The target was a predicted DNA-binding protein from Thermosyntropha with a PD1-like DNA-binding motif.

Target sequence: MKYQEGQIGRVFVVNFEHGDDIIKELKALAENKNISSALVVILGALQSGHMVVGPQECTIPPLGLPFTFTDGREVLGIGTLFKGEDKKPSLHMHVAVGREDKVRVGCLRKDAEVYLTIEAVILELNGLRSMRAFNEEMQINLLTFNK

Starting design, a 68-residue minibinder: MTKKEKLKYVHDRVMEIQDNADEYSDEEIDAKLDAIRAFMKKEMGDSSDELFQKYKSNVEKYVALMRQ

Predicted starting complex, target first:
């Protein structure tokens, strides 16, 4: 286990409107407001999205199971935002998307279009020296702590 | 380039294919895989062929699932 201690900074309450691409909008907000690290919580509805809904097998390098939807779904999501190696926002968001009696849980990747509305709360995290960087051993980008 | 930098480059190119597979034709994907193979052969030598085949297999499986 590795950790850093920090404090909550600014709080953003966000209303995403119908048709917004929440992945693009969250990254744009982080750039525009110079948010380096954050916790993101969302609730509302999506009308489309591309997701990875688990590993096919627990291998290194990993291989994900893709899931794409273009129907309306309830959404609950939690994500973390850090700078990538390119100094740009790197969002890692997991969502549960529900429709009728079915729920899919996984990593939200792109084309995540809002249906009606999504409400979000963003808690900025201050005092961290962390980034999302490539880990050679795991062959994926991981949260890393810098000195 | 260090070993880590070479592996990161390959990872980033593989992920770019997977992330945009819905937008690429089979021919475009094959061309991108060929470019990755050429890079790996140049920078890592012939011993990289086994690792490349693993990446290629993973990309092809991912694309197939994406298109179901």
């Amino acid at each position: 286990m590795k950790y850093q201690e920090g404090q909550i900074g600014r709080v953003f309450v966000v209303n995403f409107e119908h048709g917004d691409d929440i992945i693009k909008e969250l990254k744009a907000l982080a750039e525009n407001k110079n948010i380096s690290s954050a916790l993101v919580v969302i609730l509302g509805a999506l009308q489309s999205g591309h997701m990875v809904v688990g590993p096919q097998e627990c291998t290194i390098p990993p291989l994900g199971l893709p899931f794409t939807f273009t129907d309306g779904r309830e959404v609950l999501g939690i994500g973390t935002l850090f700078k990538g190696e390119d100094k740009k926002p790197s969002l890692h968001m997991h969502v549960a998307v529900g429709r009728e009696d079915k729920v899919r849980v996984g990593c939200l990747r792109k084309d995540a279009e809002v249906y009606l509305t999504i409400e979000a709360v963003i808690l900025e995290l201050n005092g961290l020296r962390s980034m999302r960087a490539f880990n050679e051993e795991m062959q994926i980008n991981l949260l890393t702590f810098n000195k | 380039m260090t070993k880590k930098e070479k592996l990161k480059y390959v990872h980033d190119r593989v992920m770019e294919i997977q992330d945009n597979a819905d937008e690429y034709s089979d021919e475009e994907i094959d061309a991108k895989l060929d470019a990755i193979r050429a890079f790996m052969k140049k920078e890592m030598g012939d011993s990289s062929d086994e690792l490349f085949q693993k990446y290629k297999s993973n990309v092809e499986k991912y694309v197939a699932l994406m298109r179901q």

The structures were computed and every binding outcome was inferred from them, with nothing measured.

The binder met the target with two helices. On helix 1, Lys4, Leu7, Lys8 and His11 gathered around target Phe134, while Asp19, Asp22 and Glu23 engaged target Lys110. Helix 3 lay along the target strand from Leu63 to Pro66. All substitutions were in the binder.

The first candidate changed Asp19 to Glu and Met66 to Asp. Asp19 had a backbone hydrogen bond with target Lys110, and Met66 rested on target His50 and Pro66. The variant was predicted to roughly match the starting design, which remained the running best. Glu19 kept the bond, while Asp66 touched only Pro66.

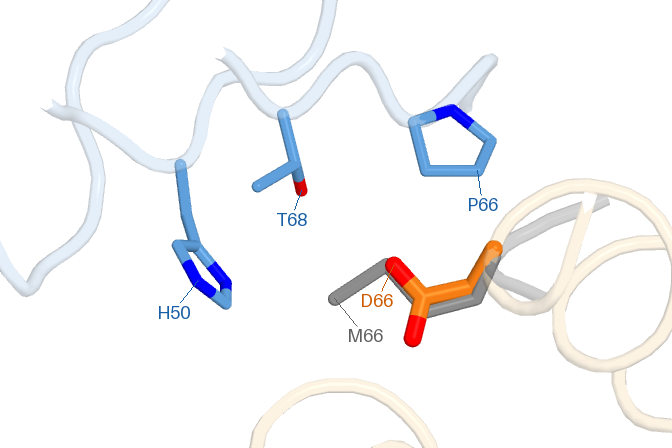
Met66 to Asp beside target His50, Pro66 and Thr68, with the old side chain gray, the new one orange and target residues blue. In every panel, a dashed line is a polar contact in that particular model; only those that persist from model to model count as bonds in the text.

Tyr62 to Ser replaced a ring lying across target Leu63, Gly64 and Pro66. The prediction placed it below the running best. No reliable pose emerged, plausibly because serine was too small to cover that stretch of strand.

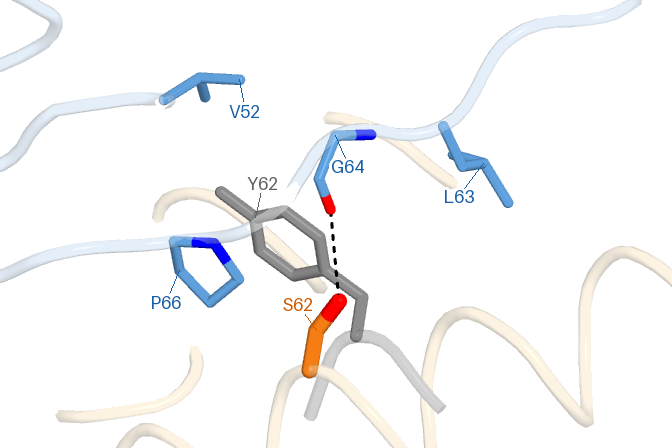
Tyr62 to Ser, with target Leu63, Gly64 and Pro66.

Met66 to Asp was then tried alone, again replacing the side chain against target His50 and Pro66. The substitution enhanced predicted affinity and became the running best. Asp66 kept only Pro66, but binder His11, Gln18 and Leu51 gained packing on target Ile140, Leu63 and Pro61 respectively, while Lys61 and Tyr62 left Leu63. The benefit may have come from this resettling, and Glu19 had apparently offset it earlier.

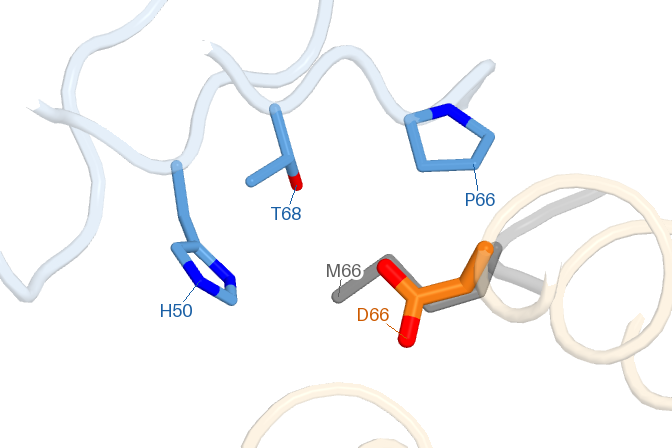
Met66 to Asp, with target His50, Pro66 and Thr68.

Leu7 to Ile altered a residue packed against target Phe134. The computed verdict was unfavorable. Ile7 touched both Phe134 and Glu136, but binder Lys4 lost those two contacts. Branching nearer the backbone may have disturbed the fit of this helix end.

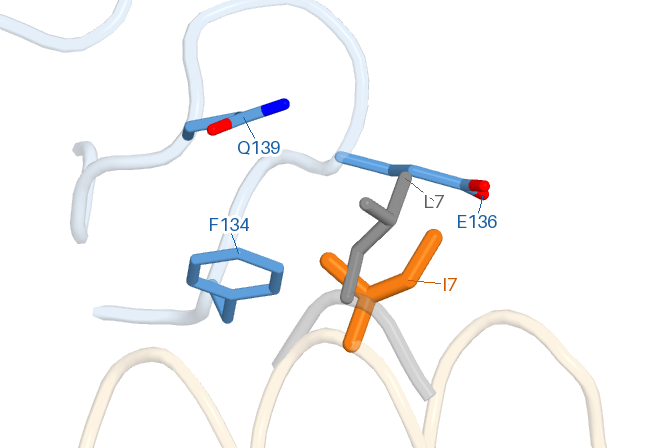
Leu7 to Ile, with target Phe134, Glu136 and Gln139.

Lys8 to His came with Leu65 to Gln. Lys8 had a salt bridge with target Glu85 and leaned on Phe134, while binder Leu65 touched target Pro66. The binder's modelled hold loosened. His8 retained only Phe134, and Gln65 touched the target's Leu65 and Pro66. The lost charge pair was a plausible cause, though neither substitution was isolated.

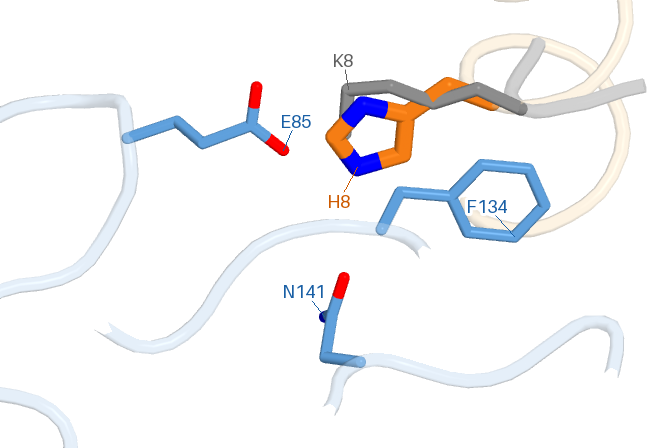
Lys8 to His, with target Glu85, Phe134 and Asn141.

Another candidate combined Asp19 to Glu with Leu51 to Met. In the running best, Asp19 formed a salt bridge with target Arg109 besides its bond to Lys110, and Leu51 sat on target Pro61. The predicted result was an impaired binder. Glu19 lost the salt bridge and Met51 found no stable contact, so either could have been responsible.

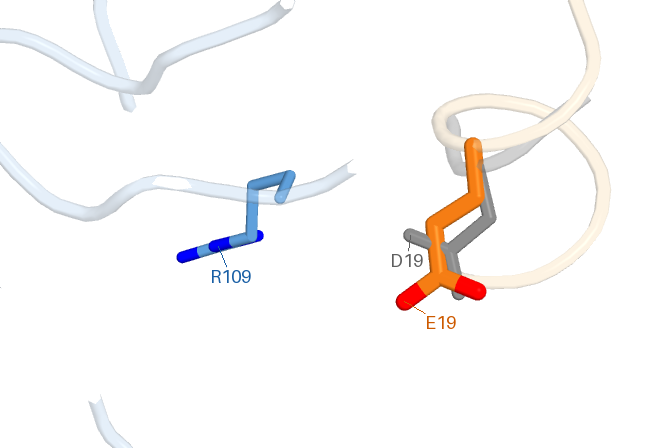
Asp19 to Glu, with target Arg109.

Asn20 to Pro changed a helix 1 residue that only grazed target Lys110. The running best was predicted to be by far the better binder. The variant had no dependable pose. Proline lacks a backbone amide hydrogen and probably distorted the helix between the residues engaging Lys110.

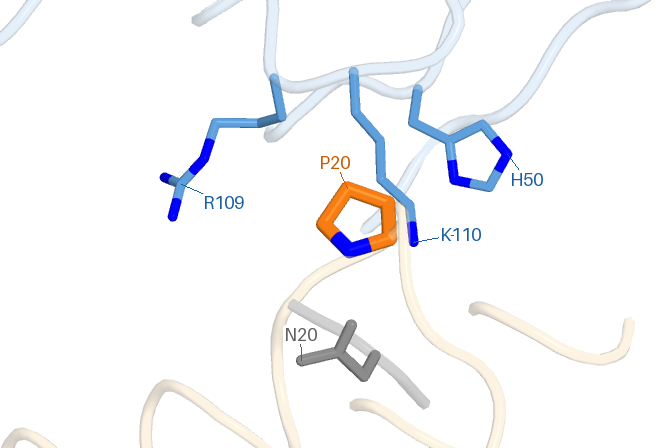
Asn20 to Pro, laid onto the earlier design's pose, with target His50, Arg109 and Lys110.

Asp66 to Glu lengthened the acid resting on target Pro66. It was computed to fall below the running best. Glu66 added a hydrogen bond to target Thr68, but the packing that His11, Gln18 and Leu51 had gained alongside Asp66 disappeared. The longer reach seemed to undo that seating.

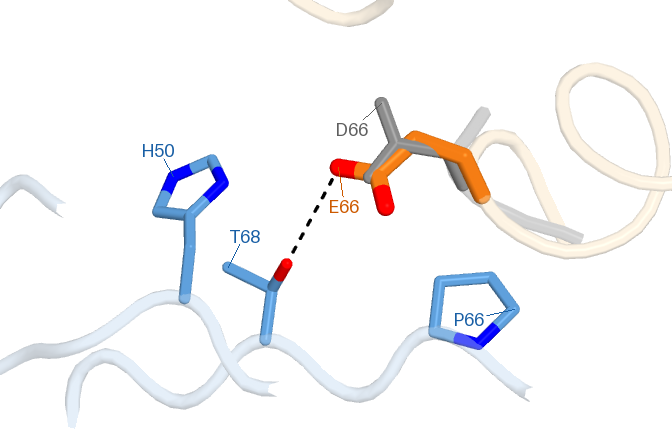
Asp66 to Glu, with target His50, Pro66 and Thr68.

Leu7 to His and Lys8 to Tyr replaced two residues on target Phe134, the lysine also being paired with Glu85. Together they reduced predicted affinity. The pose shifted, with His7 still on Phe134 and Tyr8 spread over target Gly84 to Asp86, Arg132, Ala133 and Asn141. That wider contact apparently did not repay losing the salt bridge and the packing of Lys4 and His11 on Phe134.

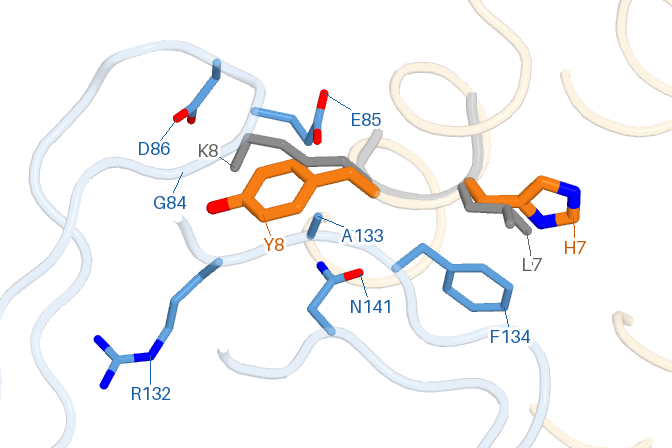
Lys8 to Tyr and Leu7 to His, with the old binder laid onto the new pose, near target Glu85, Phe134 and Asn141.

His11 to Phe was paired with Tyr62 to Gln. His11 packed on target Phe134 and Ile140 and hydrogen-bonded to the Gln139 backbone, while Tyr62 covered target Gly64 and Pro66. The computed verdict was strongly unfavorable, and no trustworthy pose was found. Phenylalanine could not make that bond and glutamine offered no ring, so both helices may have lost an anchor.

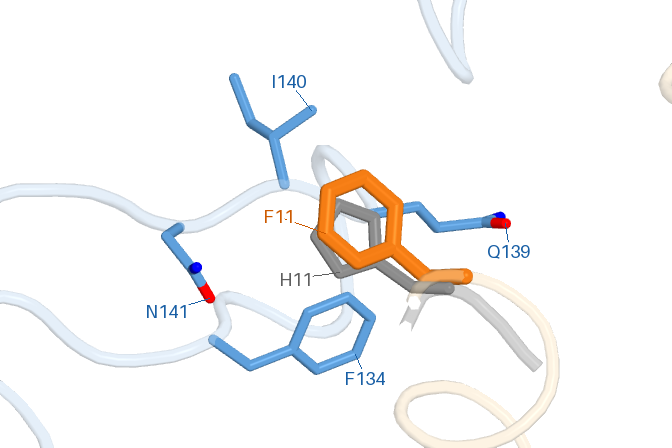
His11 to Phe, with target Phe134, Gln139, Ile140 and Asn141.

Asp19 to Glu returned, now with Asn58 to Gln. Asp19 engaged target Arg109 and Lys110, while Asn58 touched target Gln56 and Leu63 and had a backbone hydrogen bond with Gln56. The modelled hold tightened, and both substitutions entered the running best. Glu19 again gave up Arg109, whereas Gln58 kept the old contacts and added a hydrogen bond to the Leu63 backbone. The longer amide was the likelier contributor, though it was never tested alone.

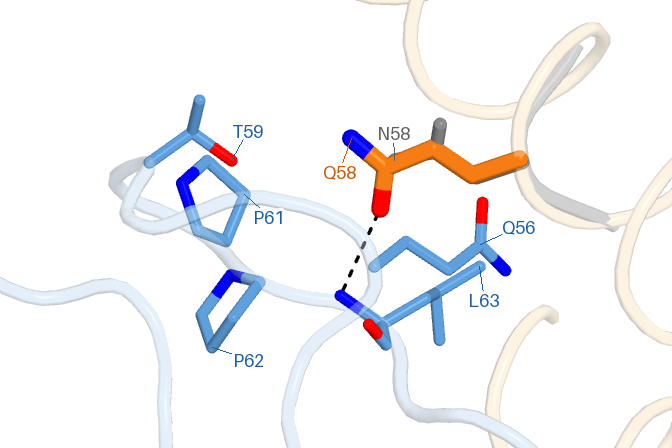
Asn58 to Gln, with target Gln56, Thr59, Pro61 and Leu63.

Gln18 to Glu was combined with Tyr55 to His. Gln18 lightly touched target Val52, Leu63, Gly64 and Arg109, and Tyr55 lay against target Pro61. The prediction was a severely impaired binder. Glu18 merely brushed target Lys110 and His55 brushed Leu63, while Gln58 lost target Gln56. Both substitutions left their old sites, so the cause could not be assigned.

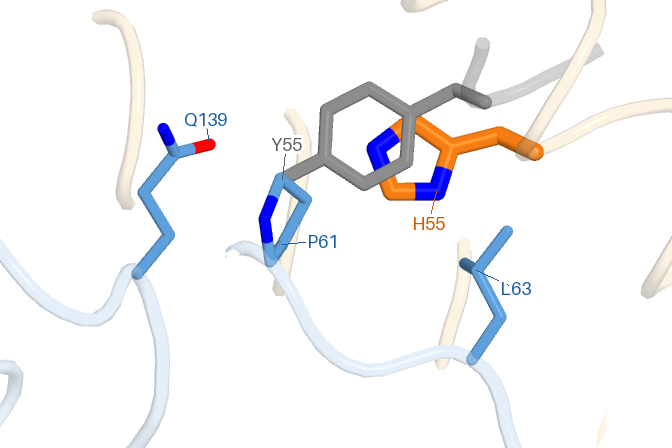
Tyr55 to His, with target Pro61, Leu63 and Gln139.

Gln18 to Glu was next paired with Tyr62 to Phe, changing the same lightly engaged amide and the ring over target Gly64 and Pro66. The running best was expected to remain the better binder. In a shifted pose, Glu18 made a backbone hydrogen bond with target Lys110 and Phe62 packed on target Val52 and Pro66. His11 lost its bond to target Gln139 and Tyr55 left Pro61, which probably outweighed the gains.

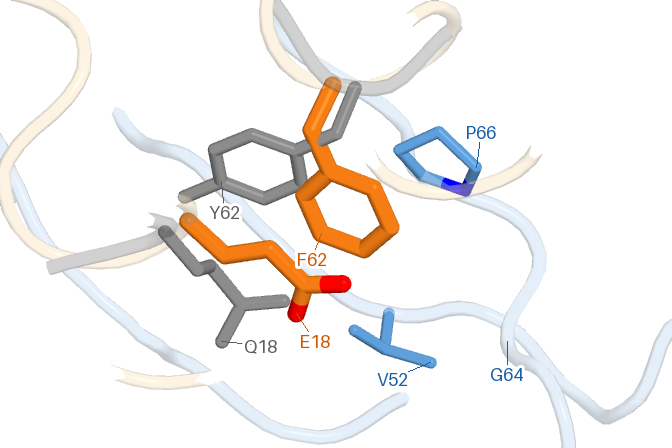
Tyr62 to Phe and Gln18 to Glu, with the old binder laid onto the new pose, near target Val52, Gly64 and Pro66.

Asp66 to Ala removed the carboxylate from the residue on target Pro66. The prediction put it below the running best. Ala66 still touched Pro66, so the contacts did not explain the drop.

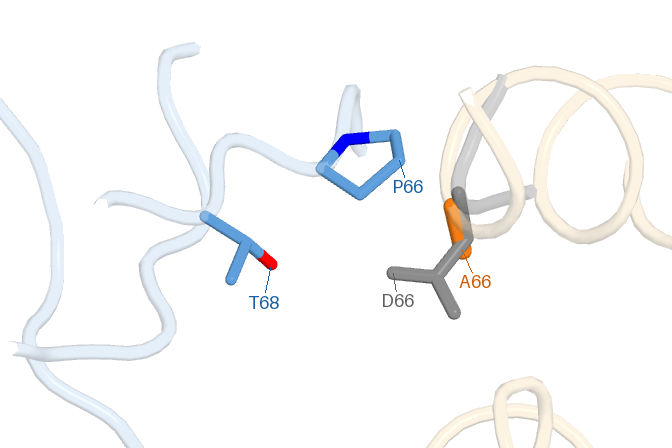
Asp66 to Ala, with target Pro66 and Thr68.

Met44 to Leu changed a helix 2 residue with no stable target contact. The substitution was about neutral for predicted affinity and was not kept. Leu44 likewise stayed clear of the target.

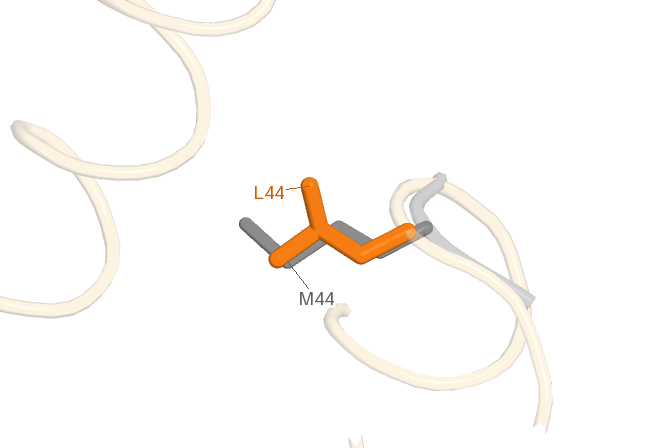
Met44 to Leu, with no target residue close enough to be drawn.

Gln18 to Glu was then made alone, charging the side chain near target Val52, Leu63, Gly64 and Arg109. The computed verdict was strongly unfavorable. Glu18 only skimmed target Lys110, His11 lost target Gln139 and Ile140, and Asp22 lost target His50. A charge seemed poorly tolerated beside this largely nonpolar patch, which could also account for the losses in both earlier Glu18 candidates.

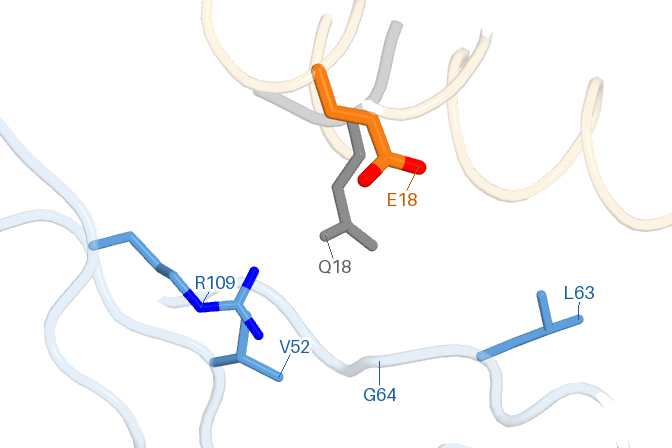
Gln18 to Glu, with target Val52, Leu63, Gly64 and Arg109.

Asn20 to Trp came with Lys54 to Leu. Asn20 grazed target Lys110, and Lys54 hydrogen-bonded to the backbone of target Ile60 and Pro61. The modelled hold tightened, making this the running best. Trp20 remained marginal, while Leu54 packed on Pro61. Gln58 traded its bond to target Leu63 for bonds to Thr59 and the Pro61 backbone, and Tyr62 regained Leu63. Nonpolar cover of the proline was a plausible reason, but the two substitutions were not separated.

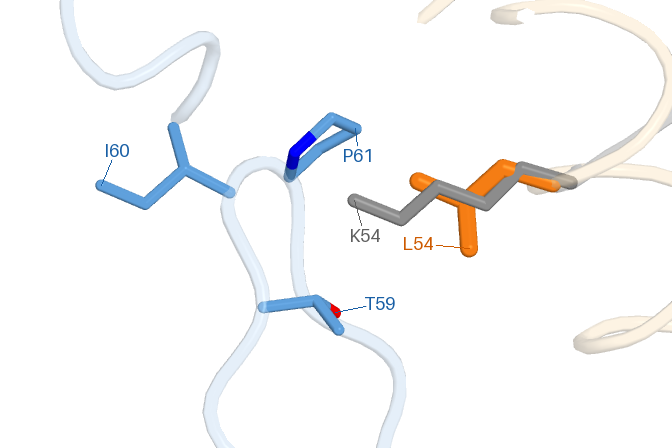
Lys54 to Leu, with target Thr59, Ile60 and Pro61.

That design, carrying Glu19, Trp20, Leu54, Gln58 and Asp66, was the best overall. It had a confident modelled interface and was predicted to bind far better than the start.

Final sequence: MTKKEKLKYVHDRVMEIQEWADEYSDEEIDAKLDAIRAFMKKEMGDSSDELFQLYKSQVEKYVALDRQ

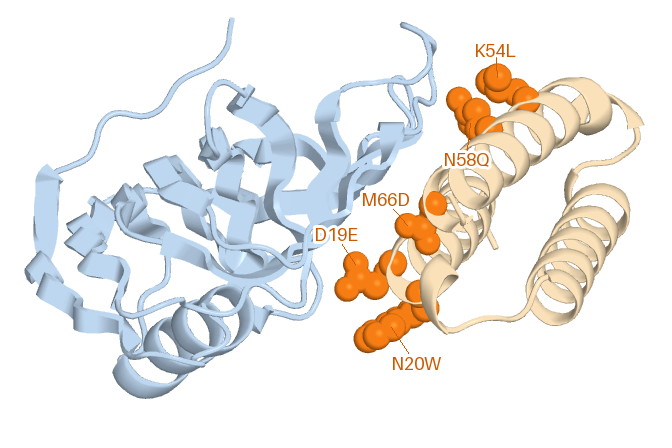
The final complex, with the target pale blue, the binder pale orange and side chains that differ from the start as orange spheres.

On helix 1, the predictions favored keeping Lys4, Leu7, Lys8 and His11 around target Phe134, with a positive charge for target Glu85 and a hydrogen bond to the Gln139 backbone. Binder Glu19 and Asp22 held target Lys110, and position 18 was better as a neutral amide.

On helix 3, they favored nonpolar or aromatic side chains at 51, 54 and 55 over target Pro61, a long amide at 58 for the neighboring loop, tyrosine at 62 across target Leu63 to Pro66, and aspartate at 66. Support for Leu54, Gln58, Glu19 and Trp20 came only from paired substitutions. The predictions argued against glutamate at 18, proline at 20, isoleucine at 7, giving up Lys8 or the ring at 62, and accepting a new local contact at the cost of established ones elsewhere.